Biochemist: The target is a DUF3237 domain-containing protein from an Acidobacteriota bacterium: MSETMSVQELVYDETVQLTEMTDFGIDLQSALSGTKAIPPEGVRVNVRFEGELTGPKLKGKIVGTDYLLVRGDGVAKLNVHGVITTDDGERIAFHADGVSIPQEGSPTSQVRENVTLHTAASKYSWVNRLQFWATGQADLSTRKVTLKGYSA

The starting design is a 69-residue minibinder: SLEELDRRFKEALNQFLEQNRERLEGANSPEEMIQLFEEFKAFLRARGIPTEKVKSHLFYRIVQLFLSQ

The two are predicted to dock like this:
Amino acid sequence: MSETMSVQELVYDETVQLTEMTDFGIDLQSALSGTKAIPPEGVRVNVRFEGELTGPKLKGKIVGTDYLLVRGDGVAKLNVHGVITTDDGERIAFHADGVSIPQEGSPTSQVRENVTLHTAASKYSWVNRLQFWATGQADLSTRKVTLKGYSA
Amino acid sequence: SLEELDRRFKEALNQFLEQNRERLEGANSPEEMIQLFEEFKAFLRARGIPTEKVKSHLFYRIVQLFLSQ
Repeated sequence: MSETMSVQELVYDETVQLTEMTDFGIDLQSALSGTKAIPPEGVRVNVRFEGELTGPKLKGKIVGTDYLLVRGDGVAKLNVHGVITTDDGERIAFHADGVSIPQEGSPTSQVRENVTLHTAASKYSWVNRLQFWATGQADLSTRKVTLKGYSA
Repeated sequence: SLEELDRRFKEALNQFLEQNRERLEGANSPEEMIQLFEEFKAFLRARGIPTEKVKSHLFYRIVQLFLSQ
């Protein structure tokens, strides 16, 4: 029996552009052809990104890297490290883990993340005591990801 | 043989990607990418390459990698 997840407060809208990718000798082409399965270790891709947070509670720029692992079932396991630079010049460390779930017949994936934030900046120290979660979509046709982050 | 099928598939995939690079770079909607995937499957069928195991999400990731090079 499941409980409804409690969502307390919208913290940020995030829009990022995927900028560069580093592969590690991936043979996804054989997986696409159906001649080989995705290997049991998964397929790693590091994806660099940049973008913005537009509030309501965090506003600024974000840059980072997703140390992404494609599982044998096609789900991407996400591991994101980044830096938020707020509009007023403070820096917040951003970490997220989660999943990107492909949708059959669509170049859009559903994204679900747990987020932790860290800063020594007194104006933003409230982030250090909270857990965040985010939901949204990755659109491969535009190479953009849009997310909404909430405090728990 | 699976080895020969894999070789033919990779050759066709590379040809399709290079022939359609501008369209892939310029695609700006899910519908355009879906159409390109269907065209890829038709490209394979015209070459006698089976398409029943070809998964769209892997194609989209391969395109993303191709365009990031």

Where do they meet?

Structural biologist: The binder's first and third helices lie against the target helix running from L28 to S33. The third also reaches target M21 and, with the second, the loops around target P107 and S141. All structures and outcomes here are computed, so better or worse reflects a prediction and never a measured affinity.

Biochemist: Each variant is compared with the best design so far, the parent sequence. Is R61→I predicted to bind worse than its parent?

Structural biologist: No, better. In the third helix, arginine rests on target V70, whereas isoleucine packs against target L28, probably a better match for that nonpolar surface. Binder Q64 and S68 also gain hydrogen bonds to the target backbone at L140 and M21, respectively. This becomes the parent sequence.

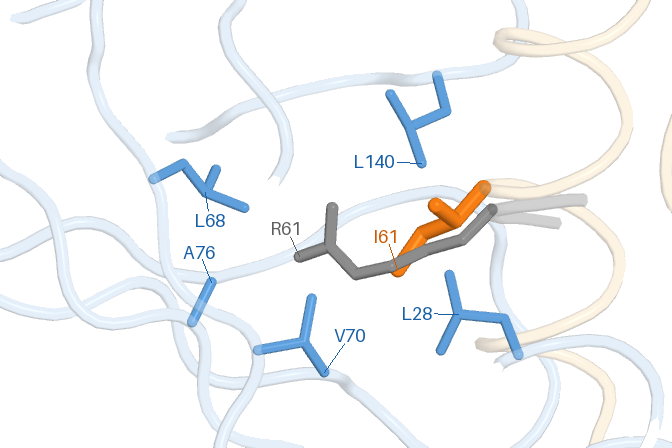
R61→I near target L28, V70 and L140, with the old side chain gray, the new one orange and target residues blue. In every panel, a dashed line is a polar contact in that particular model; the discussion ignores those that don't recur across predictions.

Biochemist: In what direction, if any, would P30→S + L58→T move predicted binding?

Structural biologist: Sharply downward. Serine, in the second helix, keeps proline's contact with target P107. Threonine, in the third, keeps target L32 but loses A31. Added contacts from binder F40 and H57 don't compensate. Both swaps reduce nonpolar surface, and either could be responsible.

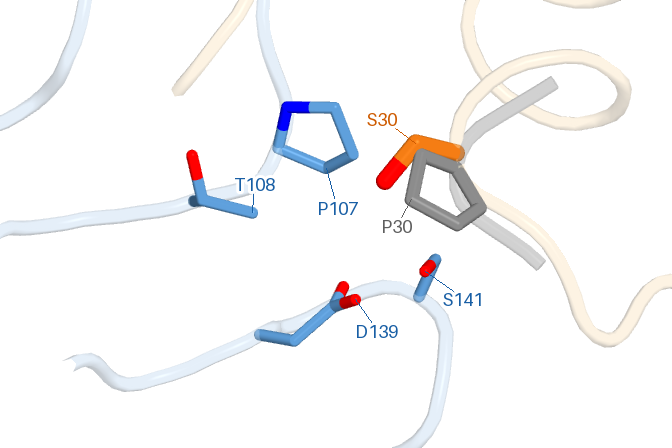
P30→S near target P107, T108, D139 and S141.

Biochemist: Which way does modelled binding go with H57→N?

Structural biologist: Nowhere; it stays flat. The third-helix histidine packs against target P102, while asparagine only grazes P102 and G74. That packing seems dispensable, and the parent sequence stands.

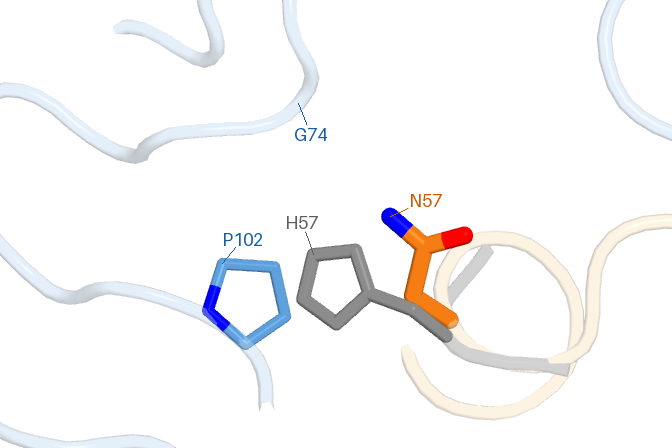
H57→N beside target G74 and P102.

Biochemist: Is L58→N neutral for predicted binding?

Structural biologist: No, it's detrimental. Like threonine, asparagine holds on to target L32 but loses A31. This nonpolar patch probably needs leucine's hydrocarbon and offers a polar group little in exchange for shedding water.

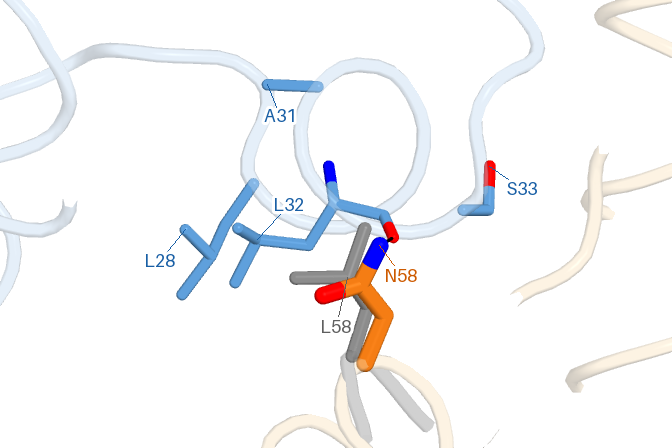
L58→N near target L28, A31 and L32.

Biochemist: Is K10→H expected to bind worse than the parent sequence?

Structural biologist: No, it's equivalent. Both residues pack from the first helix against target Q29 and S30. Histidine trades lysine's hydrogen bond to S30 for one to target D27, apparently an even exchange.

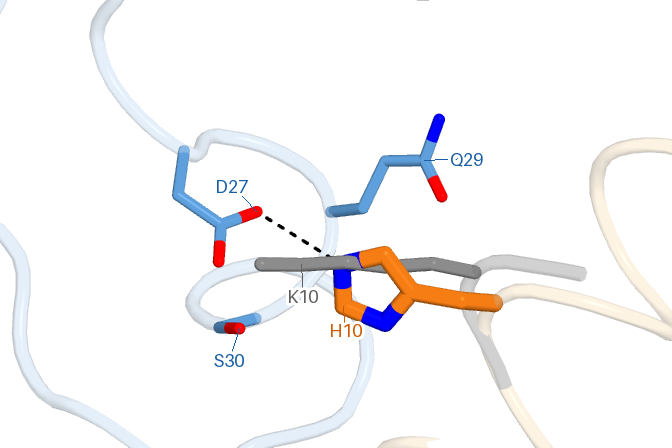
K10→H beside target D27, Q29 and S30.

Biochemist: Where, if anywhere, would L65→Y move computed binding?

Structural biologist: Downward. Tyrosine keeps this third-helix position on target M21 and adds a hydrogen bond to target D23. But binder Q64 loses its packing on M21, and binder S68 its hydrogen bond there. The larger ring may crowd its neighbors.

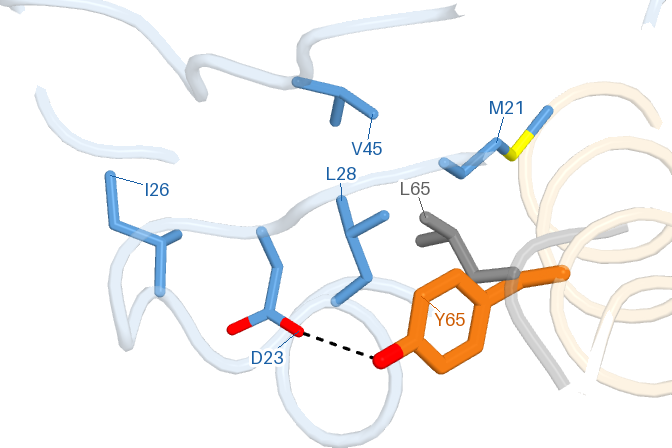
L65→Y near target M21, D23 and L28.

Biochemist: Which direction does predicted binding take with K10→R + K53→R?

Structural biologist: It stays level. R10 packs less against target S30, but retains the hydrogen bond to it and the contact with target Q29. Binder position 53, in a loop, only skims target L32 through G34 either way. Both swaps preserve charge.

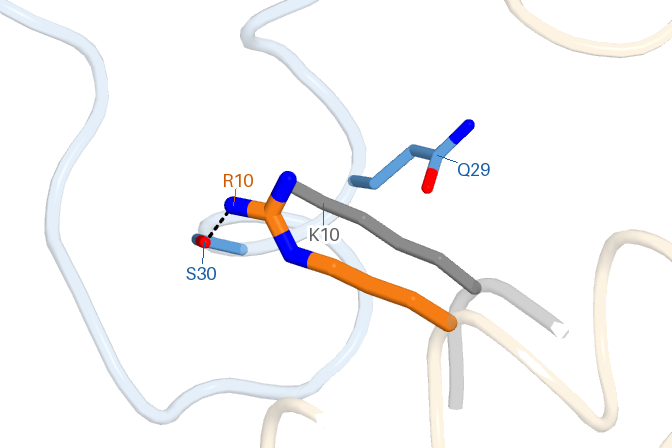
K10→R beside target Q29 and S30.

Biochemist: Is E25→Q a neutral change in the predictions?

Structural biologist: Yes. This first-helix residue hydrogen-bonds to target R143 through its own backbone, and glutamine does the same. The negative charge appears unnecessary.

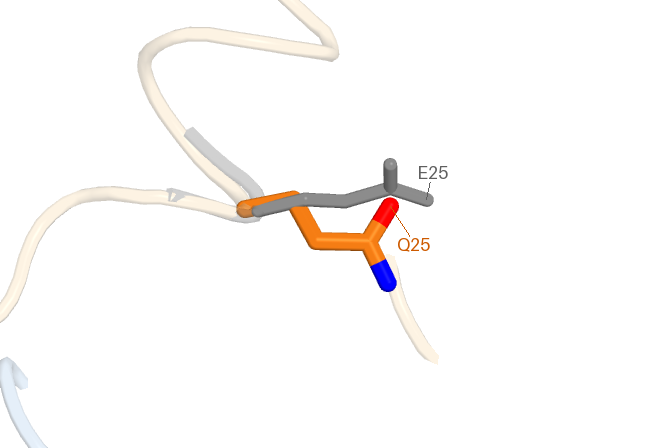
E25→Q, with no target residue close enough to draw.

Biochemist: Is F9→Y + S56→Y predicted to bind worse?

Structural biologist: Yes, far worse, and the binder can no longer be placed with confidence. In the parent sequence, first-helix F9 packs against target L32 and S33, while third-helix S56 brushes target G105 and S106. A buried hydroxyl at 9 or bulk at 56 might interfere, but there are no reliable new contacts to judge by.

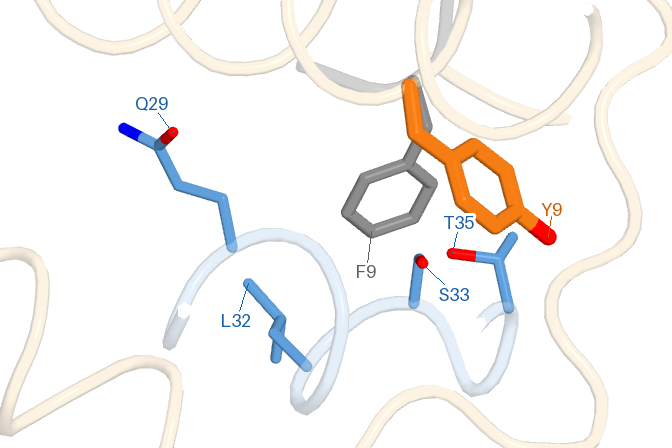
F9→Y near target Q29, L32, S33 and T35.

Biochemist: How, if at all, would L2→Q + A27→Y shift modelled binding?

Structural biologist: Downward. First-helix position 2 hardly reaches target T35 before or after. In a binder loop, A27 skims target S141 and R143, and tyrosine only S141. Binder S68 loses its hydrogen bond to target M21. These small differences don't clearly explain the drop or single out either swap.

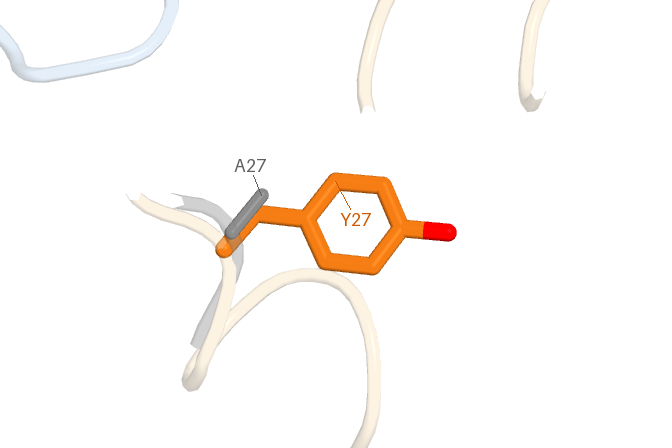
A27→Y, with no target residue near enough to show.

Biochemist: Which way does predicted binding move with L13→F?

Structural biologist: It stays flat. Phenylalanine takes over leucine's packing from the first helix onto target Q29 and L32. Binder F59 loses target L32 and binder I62 loses target Q29, so the ring may simply redistribute the packing.

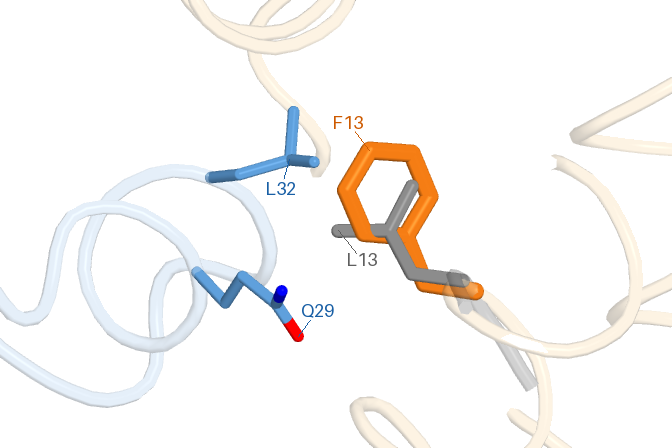
L13→F beside target Q29 and L32.

Biochemist: Is E25→S neutral as far as computed binding goes?

Structural biologist: Yes. The backbone hydrogen bond to target R143 fades to a glancing contact, and binder S68 loses its bond to target M21. Neither seems essential.

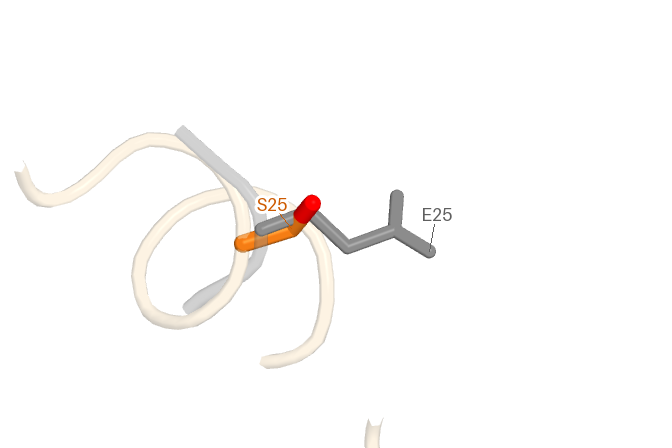
E25→S, with no target residue within drawing range.

Biochemist: Is S56→D expected to bind worse than the parent sequence?

Structural biologist: No, about equally. Aspartate hydrogen-bonds to the backbone of target G105 and S106, which serine only brushes, while binder S68 again loses its bond. Water may compete for such polar contacts, leaving little net gain.

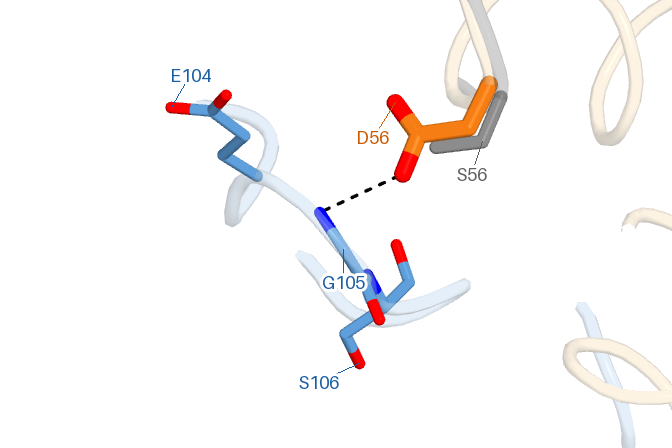
S56→D near target E104, G105 and S106.

Biochemist: In what direction, if any, would A27→V + Q64→S move predicted binding?

Structural biologist: Upward. Valine turns alanine's passing contact with target S141 into real packing. In the third helix, serine stays on target M21 but gives up glutamine's contacts with target L140 and R143, hydrogen bond included. Binder D6 gains a hydrogen bond to target S33. The fit may be snugger, though neither swap can take sole credit. Both enter the parent sequence.

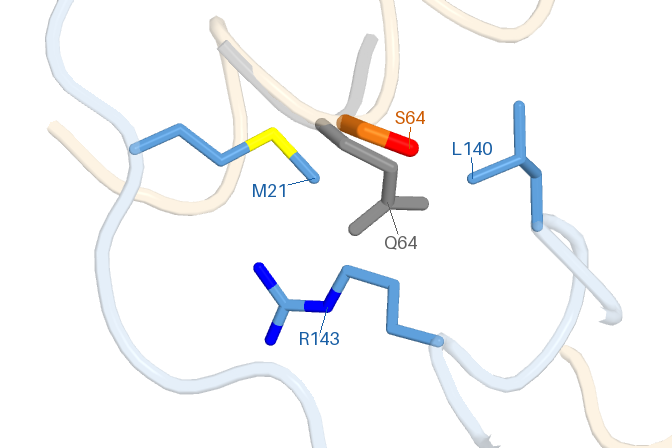
Q64→S near target M21, L140 and R143.

Biochemist: Which direction does modelled binding go with L13→V + I62→Y?

Structural biologist: Neither way. Valine largely withdraws from target Q29 and L32. Third-helix tyrosine keeps target L28 and Q29, adds a hydrogen bond to Q29, and loses L32. Binder K55 gains a backbone-to-backbone bond with L32, while binder D6 loses its bonds to target S33 and T35, and binder K10 its packing on target S30. Gains and losses may cancel.

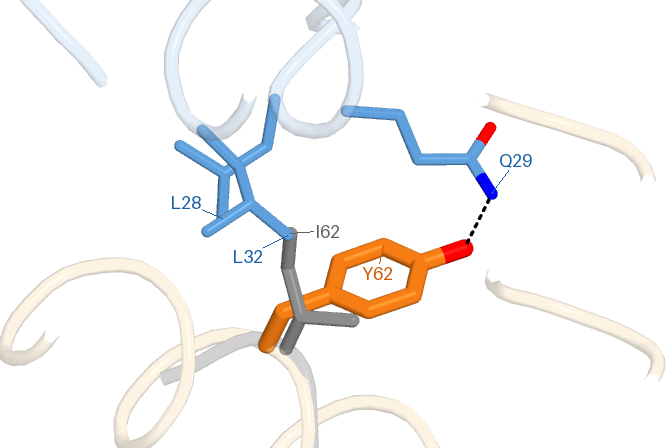
I62→Y beside target L28, Q29 and L32.

Biochemist: On the current parent sequence, is H57→N predicted to be neutral?

Structural biologist: No, here it's beneficial, and it is kept. Histidine now only grazes target G74 and P102, asparagine grazes just G74, and binder I62 loses target Q29. Those contacts don't explain the gain. Since this swap was neutral earlier, its value may depend on the surrounding sequence.

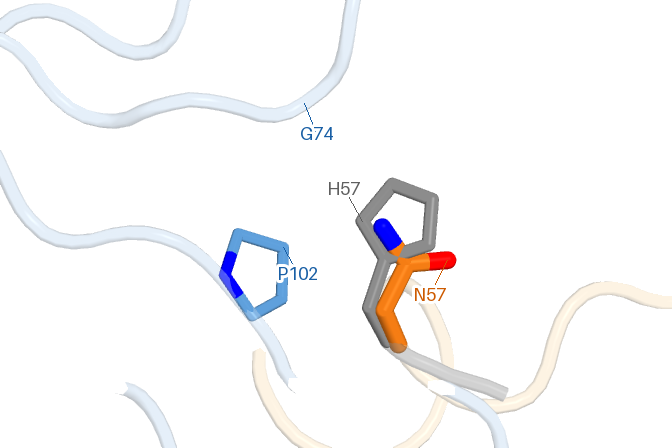
H57→N on the updated parent sequence, beside target G74 and P102.

Biochemist: Is F66→Y expected to bind worse?

Structural biologist: No, it's equivalent. Neither ring makes lasting contact with the target from this third-helix position, so the hydroxyl probably has little to affect.

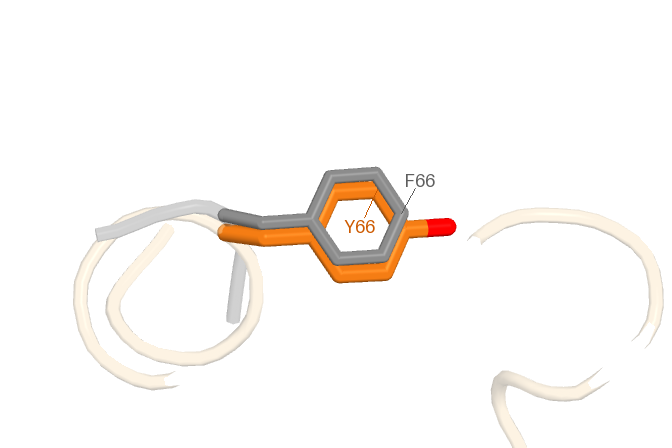
F66→Y, with no target residue close enough to appear.

Biochemist: Where, if anywhere, would F9→L + I34→Q take predicted binding?

Structural biologist: Downward. Leucine keeps target S33 but loses L32, and binder F59 loses L32 too. Second-helix glutamine stays on target P107 and adds a hydrogen bond to the backbone of target G105, while binder K55 gains a backbone bond to L32. Thinner packing around L32 is a plausible cause, but glutamine could also contribute.

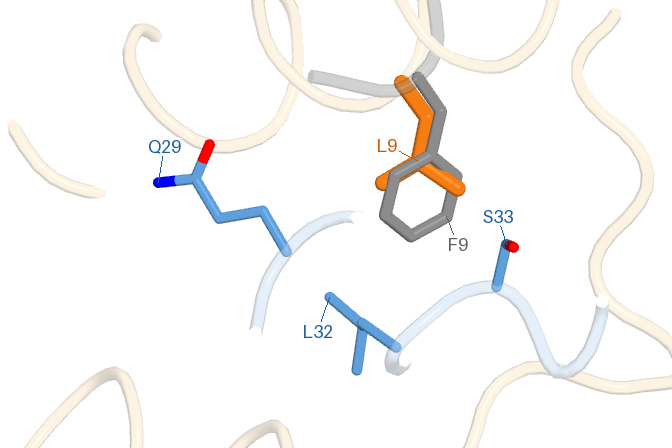
F9→L near target Q29, L32 and S33.

Biochemist: Which way does computed binding move with S56→A?

Structural biologist: It holds steady. Serine's faint contact with target G105 disappears, suggesting that its hydroxyl contributes little.

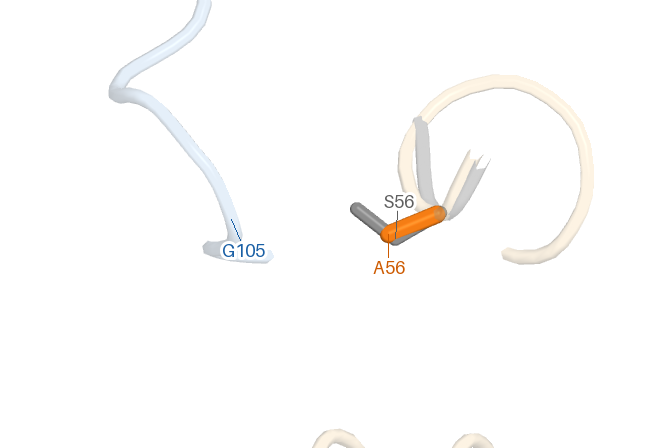
S56→A near target G105.

Biochemist: Which design comes out best overall?

Structural biologist: The one carrying A27→V + H57→N + R61→I + Q64→S. It has a confidently modelled interface and is predicted to bind far better than the starting design: SLEELDRRFKEALNQFLEQNRERLEGVNSPEEMIQLFEEFKAFLRARGIPTEKVKSNLFYIIVSLFLSQ

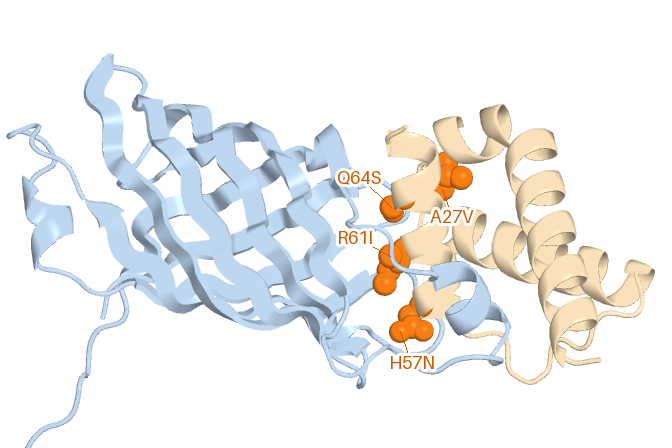
The final complex, with the target pale blue, the binder pale orange and side chains that differ from the start as orange spheres.

Biochemist: So what does this target want from a binder?

Structural biologist: The predictions favor a nonpolar cluster around target L28, A31 and L32, supplied by binder F9, L13, F40, V54, L58, F59 and I62. The clearest evidence is for leucine at 58 and, nearby, isoleucine over arginine at 61. Binder D6, K10 and N14 form a polar rim against target D27, Q29, S30, S33 and T35, with histidine or arginine tolerated at 10.

Binder P30, M33, I34 and Y60 cover target P107, and binder L65 sits on target M21. Valine at 27 and serine at 64 are favored as a pair, and asparagine at 57 in their company. Binder positions 25, 53 and 66 tolerate the swaps tried, and 56 accepts aspartate or alanine.

The predictions argue against a polar residue at 58 or tyrosine at 65. Replacing F9 or P30, or putting tyrosine at 27 or 56, also looks risky, though that evidence comes only from paired swaps. An extra hydrogen bond is no guarantee of better predicted binding, especially when nonpolar packing is lost with it.